Engineer: The target is an anti-anti-sigma factor from Actinoplanes.

Target sequence: MGECQEDLIVTTIRNAPGVITVRVIGELDIRTAPVLVKAVTDAAGERRDHLVRLDLAGVSFCDHAALRALHAAGVAAGPERVRIVATHHAVDMLLRLCGISTFLGHPAGATFCPN

Starting minibinder sequence: PSLPIQLFEAISEAANTGNPKLLPKIKAIAERIKKSNPSEEDWEFLRTMSDVILGSKRFRKFRPQLREIFEDLLAAQ

All structures and outcomes here are predicted, not measured.

Tell me whether E44D with F59W leaves the binder binding better or worse than the starting design.

Analyst: Worse, by prediction, so the start remains the incumbent, the best design so far. Binder E44 in helix 3 has no steady contact, while loop residue F59 rests on target F61. The mutant cannot be placed confidently, and neither substitution can take the blame alone.

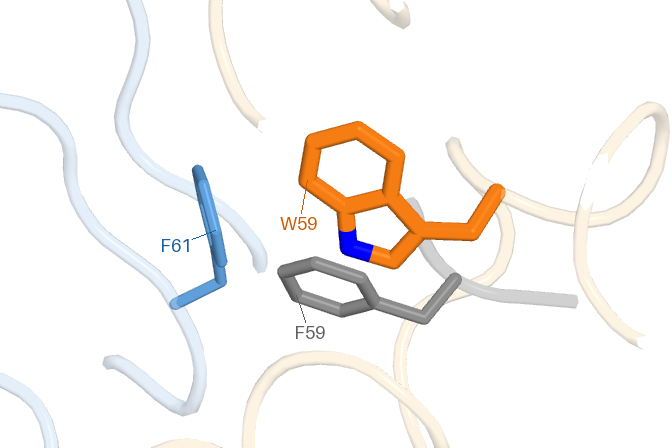
Binder F59W beside target F61, with the old side chain gray, the new one orange and the target's residues blue. These views use one predicted model apiece and draw its polar contacts as dashes; the text goes by what most predictions agree on, which may be fewer bonds.

Engineer: What verdict would you give F8Y with S56D?

Analyst: Unfavourable; predicted binding goes down. In the incumbent, F8 in helix 1 lies against target M93 and L97, and loop residue S56 hydrogen-bonds to target E27 and touches F61. Aspartate might repel E27, but the paired mutant has no reliable pose to support that inference.

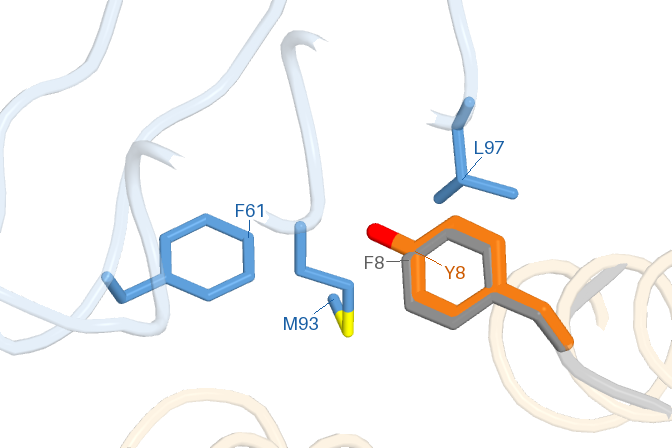
Binder F8Y with target F61, M93 and L97.

Engineer: Does I53V strengthen or weaken the complex?

Analyst: It is predicted to weaken it. Binder I53 in helix 3 has no lasting target contact, and the mutant's placement is uncertain, so contacts do not explain the loss.

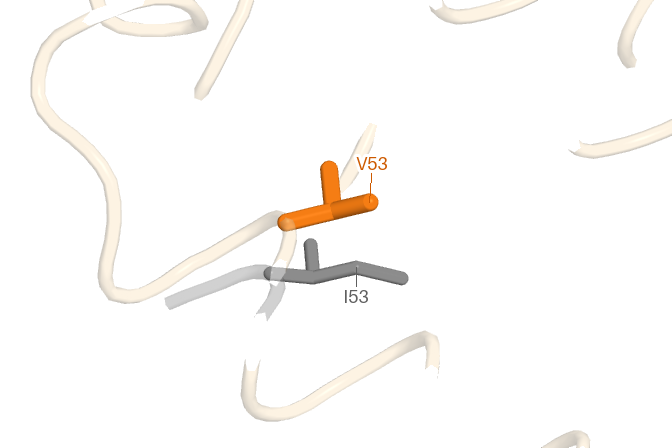
Binder I53V, with no target residue near enough to show.

Engineer: Does F59L make the binder stick better?

Analyst: Yes, predicted binding improves greatly, and this becomes the incumbent. The loop's phenylalanine packs against target F61, whereas leucine only grazes it. Binder R58 gains a backbone hydrogen bond to target E27, while binder T48 leaves target H89 and binder K57 loses its salt bridge to target D7. A smaller side chain may let the loop settle better, which would also fit the poor result with tryptophan.

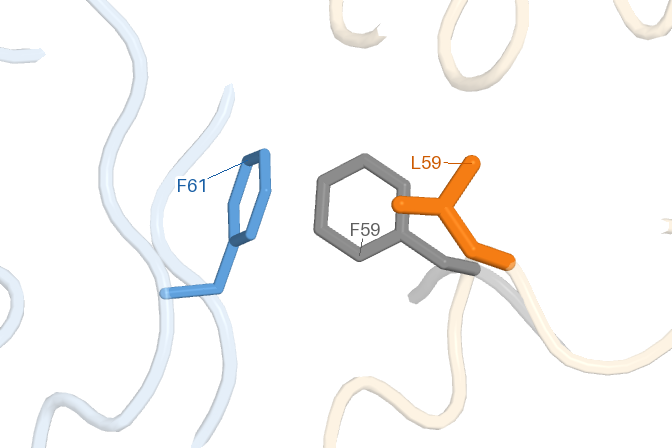
Binder F59L beside target F61.

Engineer: What does E44D alone do to affinity?

Analyst: It leaves predicted affinity about level and is not kept. In this incumbent, E44 forms a salt bridge with target R96; the shorter aspartate only brushes target R96 and F112. That bridge seems to contribute little.

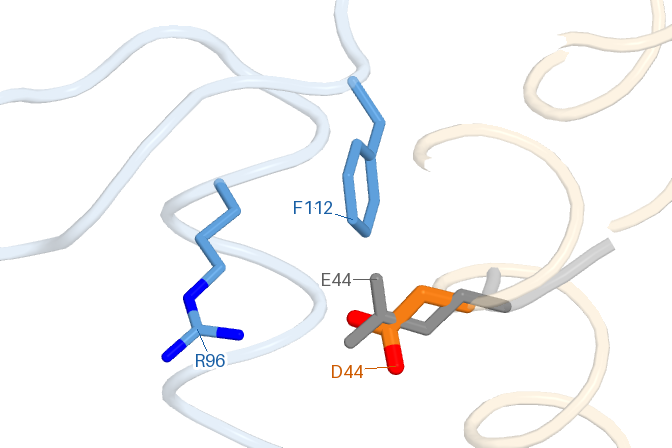
Binder E44D with target R96 and F112.

Engineer: Is binding better or worse with F45L?

Analyst: Far better in the prediction, so L45 joins L59 in the incumbent. Both side chains at this helix 3 position lie against target R96 and L97, and binder M49 now reaches L97 too. Leucine may allow a snugger hydrophobic fit than the rigid ring does.

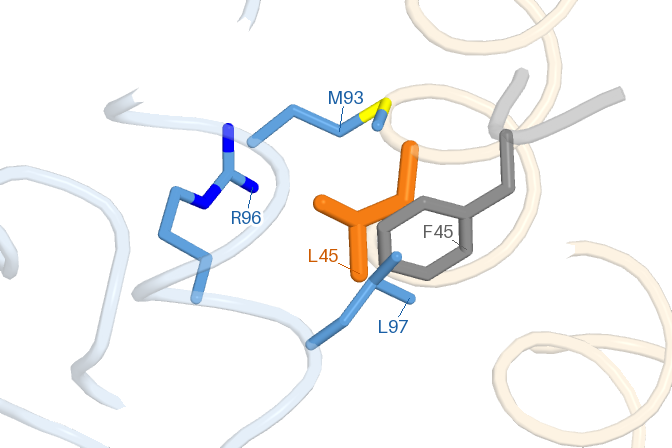
Binder F45L with target M93, R96 and L97.

Engineer: What is your verdict on T17E?

Analyst: Neutral; computed binding is flat. Binder T17 in helix 1 skims target R31. Glutamate could in principle pair with that arginine, but it makes no steady contact, and threonine stays.

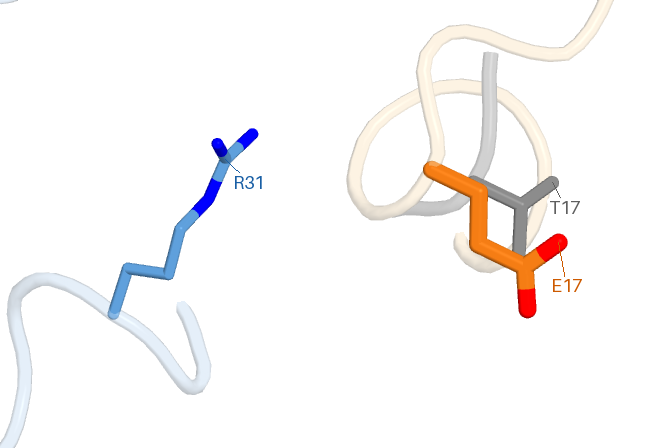
Binder T17E beside target R31.

Engineer: Do I5F and E44G together strengthen or weaken the complex?

Analyst: They strengthen the modelled complex, and both carry forward. In helix 1, binder I5 meets only target L97, whereas phenylalanine spans H64, L97 and C98. Glycine at binder position 44 gives up the salt bridge to target R96. The broader packing plausibly supplies the gain, though the pair does not separate the two effects.

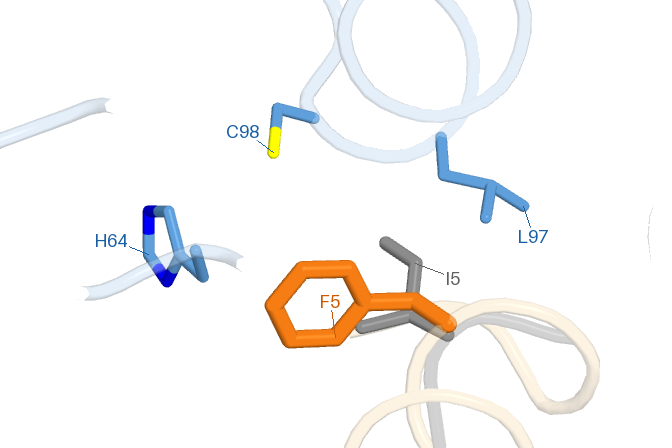
Binder I5F with target H64, L97 and C98.

Engineer: Does E40A help the binder stick?

Analyst: No, predicted binding stays roughly where it is, and the incumbent stands. Neither glutamate nor alanine at this helix 3 position holds on to the target, so there is apparently little to gain or lose.

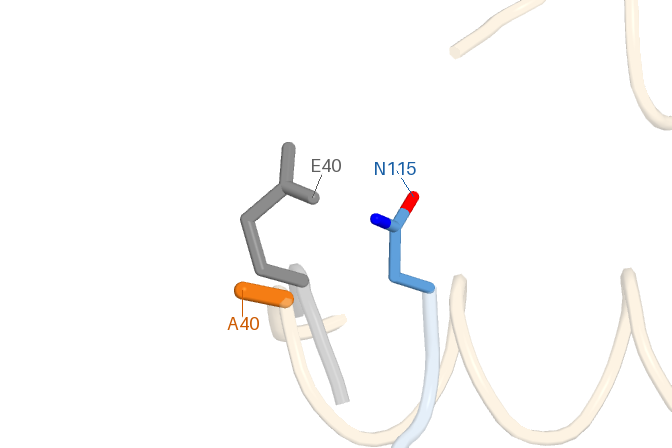
Binder E40A with target N115.

Engineer: What does E41W do to affinity?

Analyst: Expected affinity is about unchanged, so E41 stays. Its salt bridge from helix 3 to target R96 disappears, and tryptophan finds no steady partner. Binder D42 pairs with R96 instead, which may compensate.

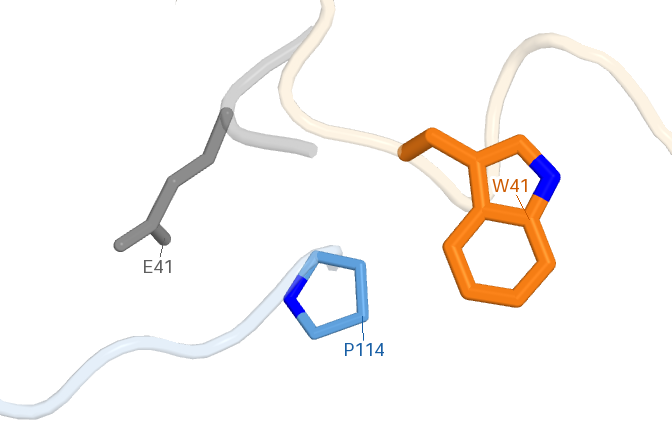
Binder E41W with target P114.

Engineer: Tell me whether F5M with K57M binds better or worse than the incumbent.

Analyst: Neither; predicted binding looks about equal, and the pair is set aside. Methionine at binder position 5 covers target H64, L97 and C98 just as phenylalanine does, suggesting that hydrophobic reach matters more than a ring. Binder loop position 57 keeps its hydrogen bond to target E27, a backbone interaction that need not depend on lysine.

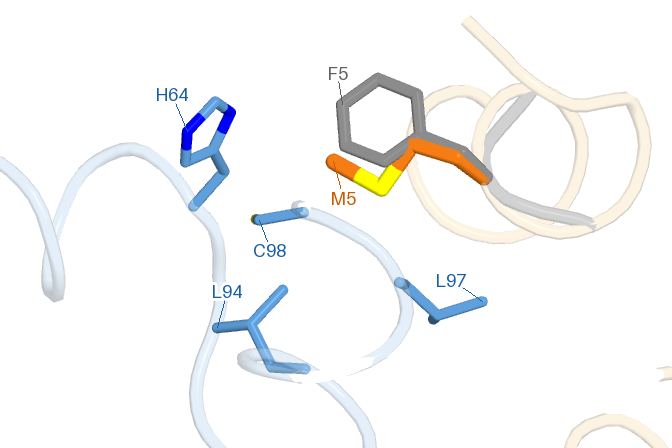
Binder F5M with target H64, L94, L97 and C98.

Engineer: How would you judge R58K?

Analyst: Neutral; modelled binding is flat, and R58 remains. Both loop residues make the backbone hydrogen bond to target E27 and a salt bridge with D29. Lysine avoids the like charge of target R31 and trades packing there for E27 and F61, while binder T48 picks up target F112. The preserved polar contacts may explain the tie.

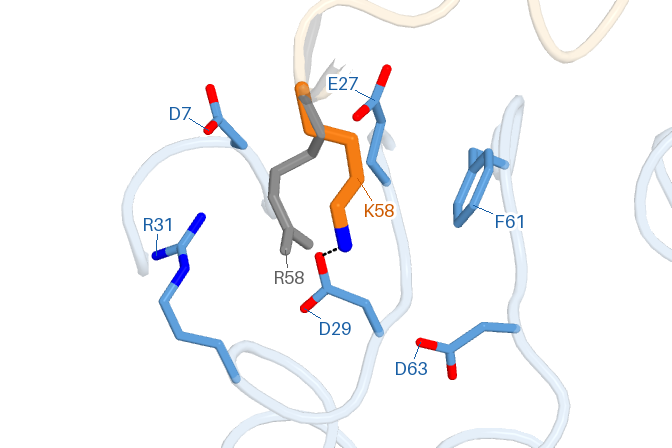
Binder R58K with target E27, D29, R31 and F61 among its neighbours.

Engineer: Does V52M strengthen or weaken the complex?

Analyst: It weakens it, according to the prediction. Binder V52 in helix 3 sits against target F61 and A90. Methionine keeps both and adds M93, and binder T48 gains target F112, but binder F8 loses target F61. The longer chain may crowd that patch, so extra contacts need not mean a better fit.

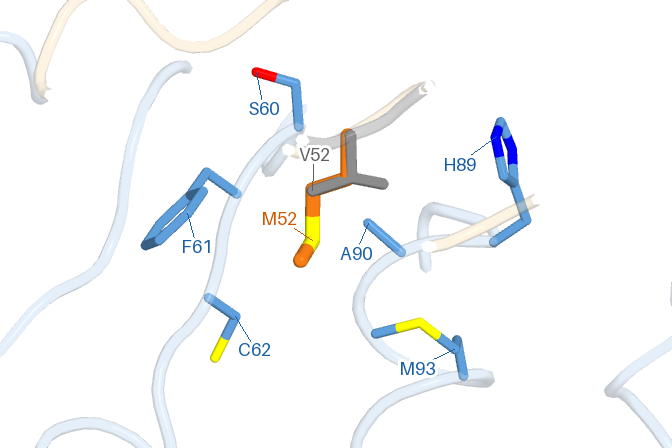
Binder V52M with nearby target residues including F61, A90 and M93.

Engineer: Does P4D make the binder hold on better?

Analyst: No, computed binding stays about the same, and proline is retained. Either residue at this helix 1 position only grazes target L97, probably too lightly to matter.

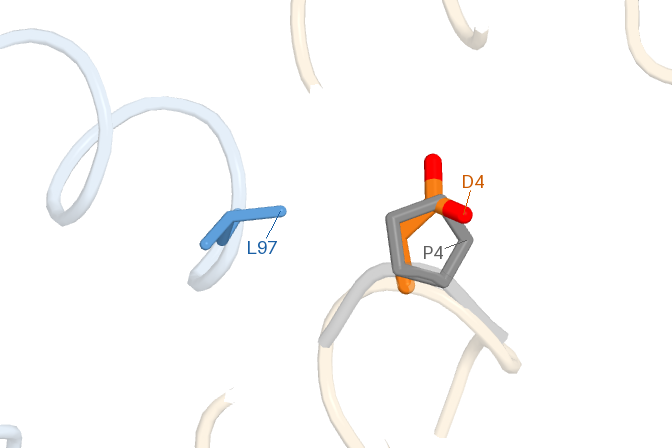
Binder P4D beside target L97.

Engineer: How does F8E affect affinity?

Analyst: It reduces predicted affinity. The incumbent's F8 nestles among target F61, D63, M93, L94 and L97. Glutamate hydrogen-bonds to target H64 but retains only the packing against L94 and L97, while binder S56 gains target F61. Losing the ring and placing a charge in a largely hydrophobic patch probably outweighs those additions.

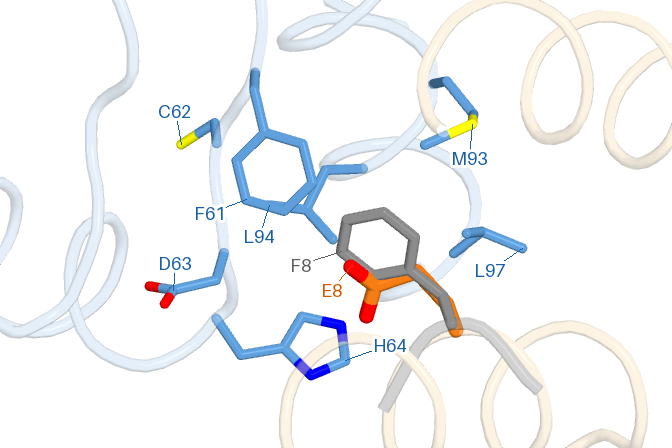
Binder F8E with target F61, C62, D63, H64, M93, L94 and L97.

Engineer: Is binding better or worse with F8Y alone?

Analyst: Neither; the prediction is about equal, so F8 stays. Tyrosine keeps a ring against target M93, L94 and L97, and exchanges packing with F61 and D63 for a hydrogen bond to the backbone of target C62. This casts suspicion on S56D in the earlier pair, although that mutant has a different background.

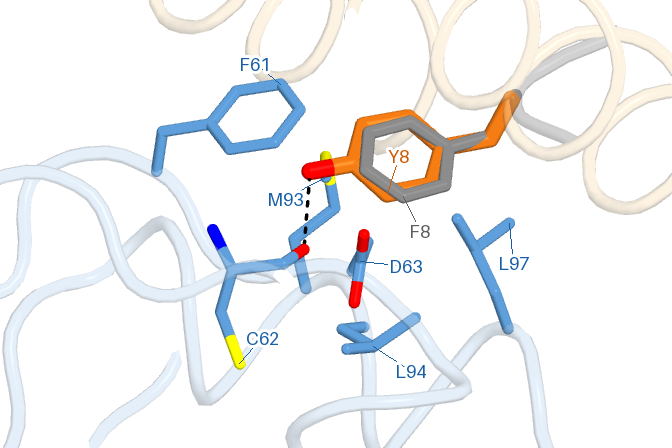
Binder F8Y with target F61, C62, D63, M93, L94 and L97.

Engineer: What verdict goes to G44V with G55H?

Analyst: Neutral; expected binding is flat, and both helix 3 glycines remain. Valine adds contact with target F112, while histidine, like the glycine it replaces, hardly reaches target E27. Both sites appear to have room for a side chain, with no evident benefit from this pair.

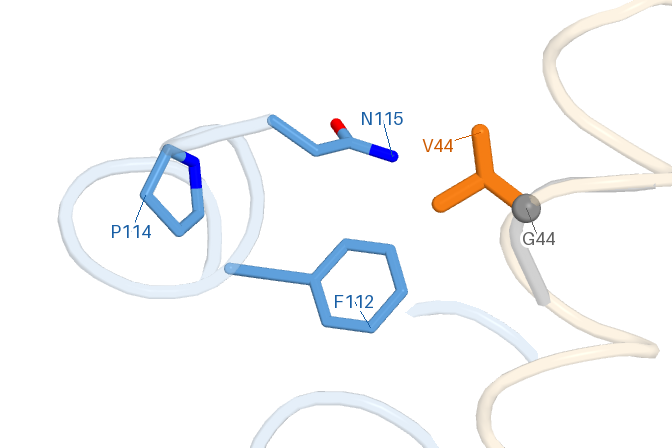
Binder G44V with target F112, P114 and N115.

Engineer: Do F8Y and N16A together strengthen or weaken the complex?

Analyst: They are predicted to do neither, and are not adopted. Tyrosine again bonds to the target's C62 backbone and lies against M93, L94 and L97. In helix 1, binder N16's hydrogen bond to target D63 gives way to a backbone bond from alanine to target R31, and binder R58 gains a salt bridge with target D7. These exchanges may balance out.

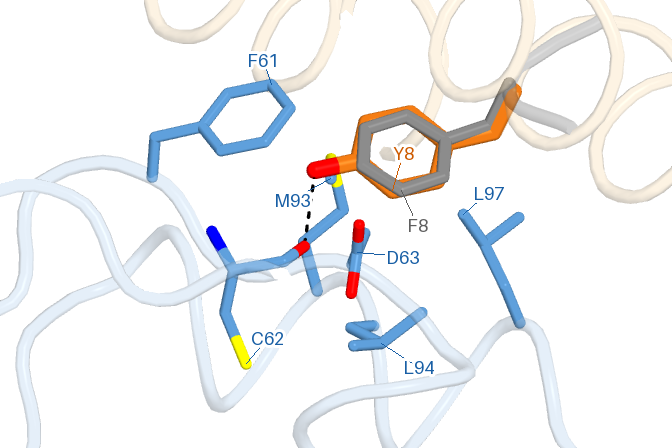
Binder F8Y in the double mutant, with target F61, C62, D63, M93, L94 and L97.

Engineer: Which design ranks highest overall?

Analyst: The one carrying I5F, E44G, F45L and F59L. It is predicted to bind far better than the start, with a confidently modelled interface.

Its sequence: PSLPFQLFEAISEAANTGNPKLLPKIKAIAERIKKSNPSEEDWGLLRTMSDVILGSKRLRKFRPQLREIFEDLLAAQ

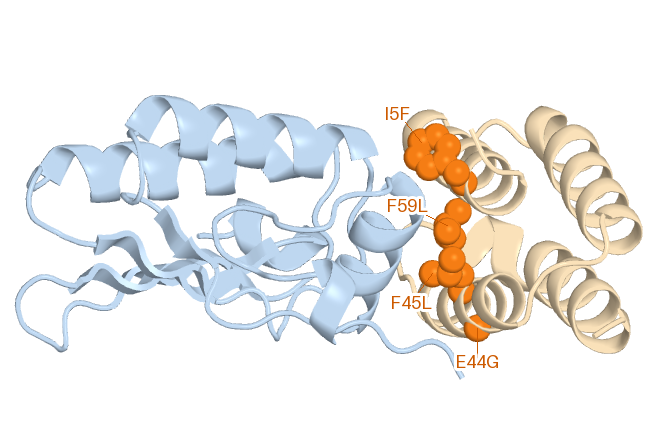
The whole final complex, with the target pale blue, the binder pale orange and side chains that differ from the start as orange spheres.

Engineer: What does this target want from a binder?

Analyst: The predictions favour hydrophobic coverage of target F61 and the helical surface around A90, M93, L94 and L97. Binder F5, F8, L45, T48, M49 and V52 provide it. Position 8 suits an aromatic ring, position 5 appears to suit a far-reaching hydrophobic residue, and position 52 prefers compact valine to methionine. The largest predicted gains come from leucine in place of phenylalanine at 45 and 59.

Alongside that patch, binder loop residues 56 to 58 hydrogen-bond to target E27, and either arginine or lysine at 58 pairs with target D29. The links from binder N16 to target D63 and from binder E41 to target R96 look replaceable.

The predictions argue against glutamate at binder position 8, methionine at 52 and shortening I53 to valine. Aspartate at 56 and tryptophan at 59 also look risky, though that evidence comes only from paired substitutions.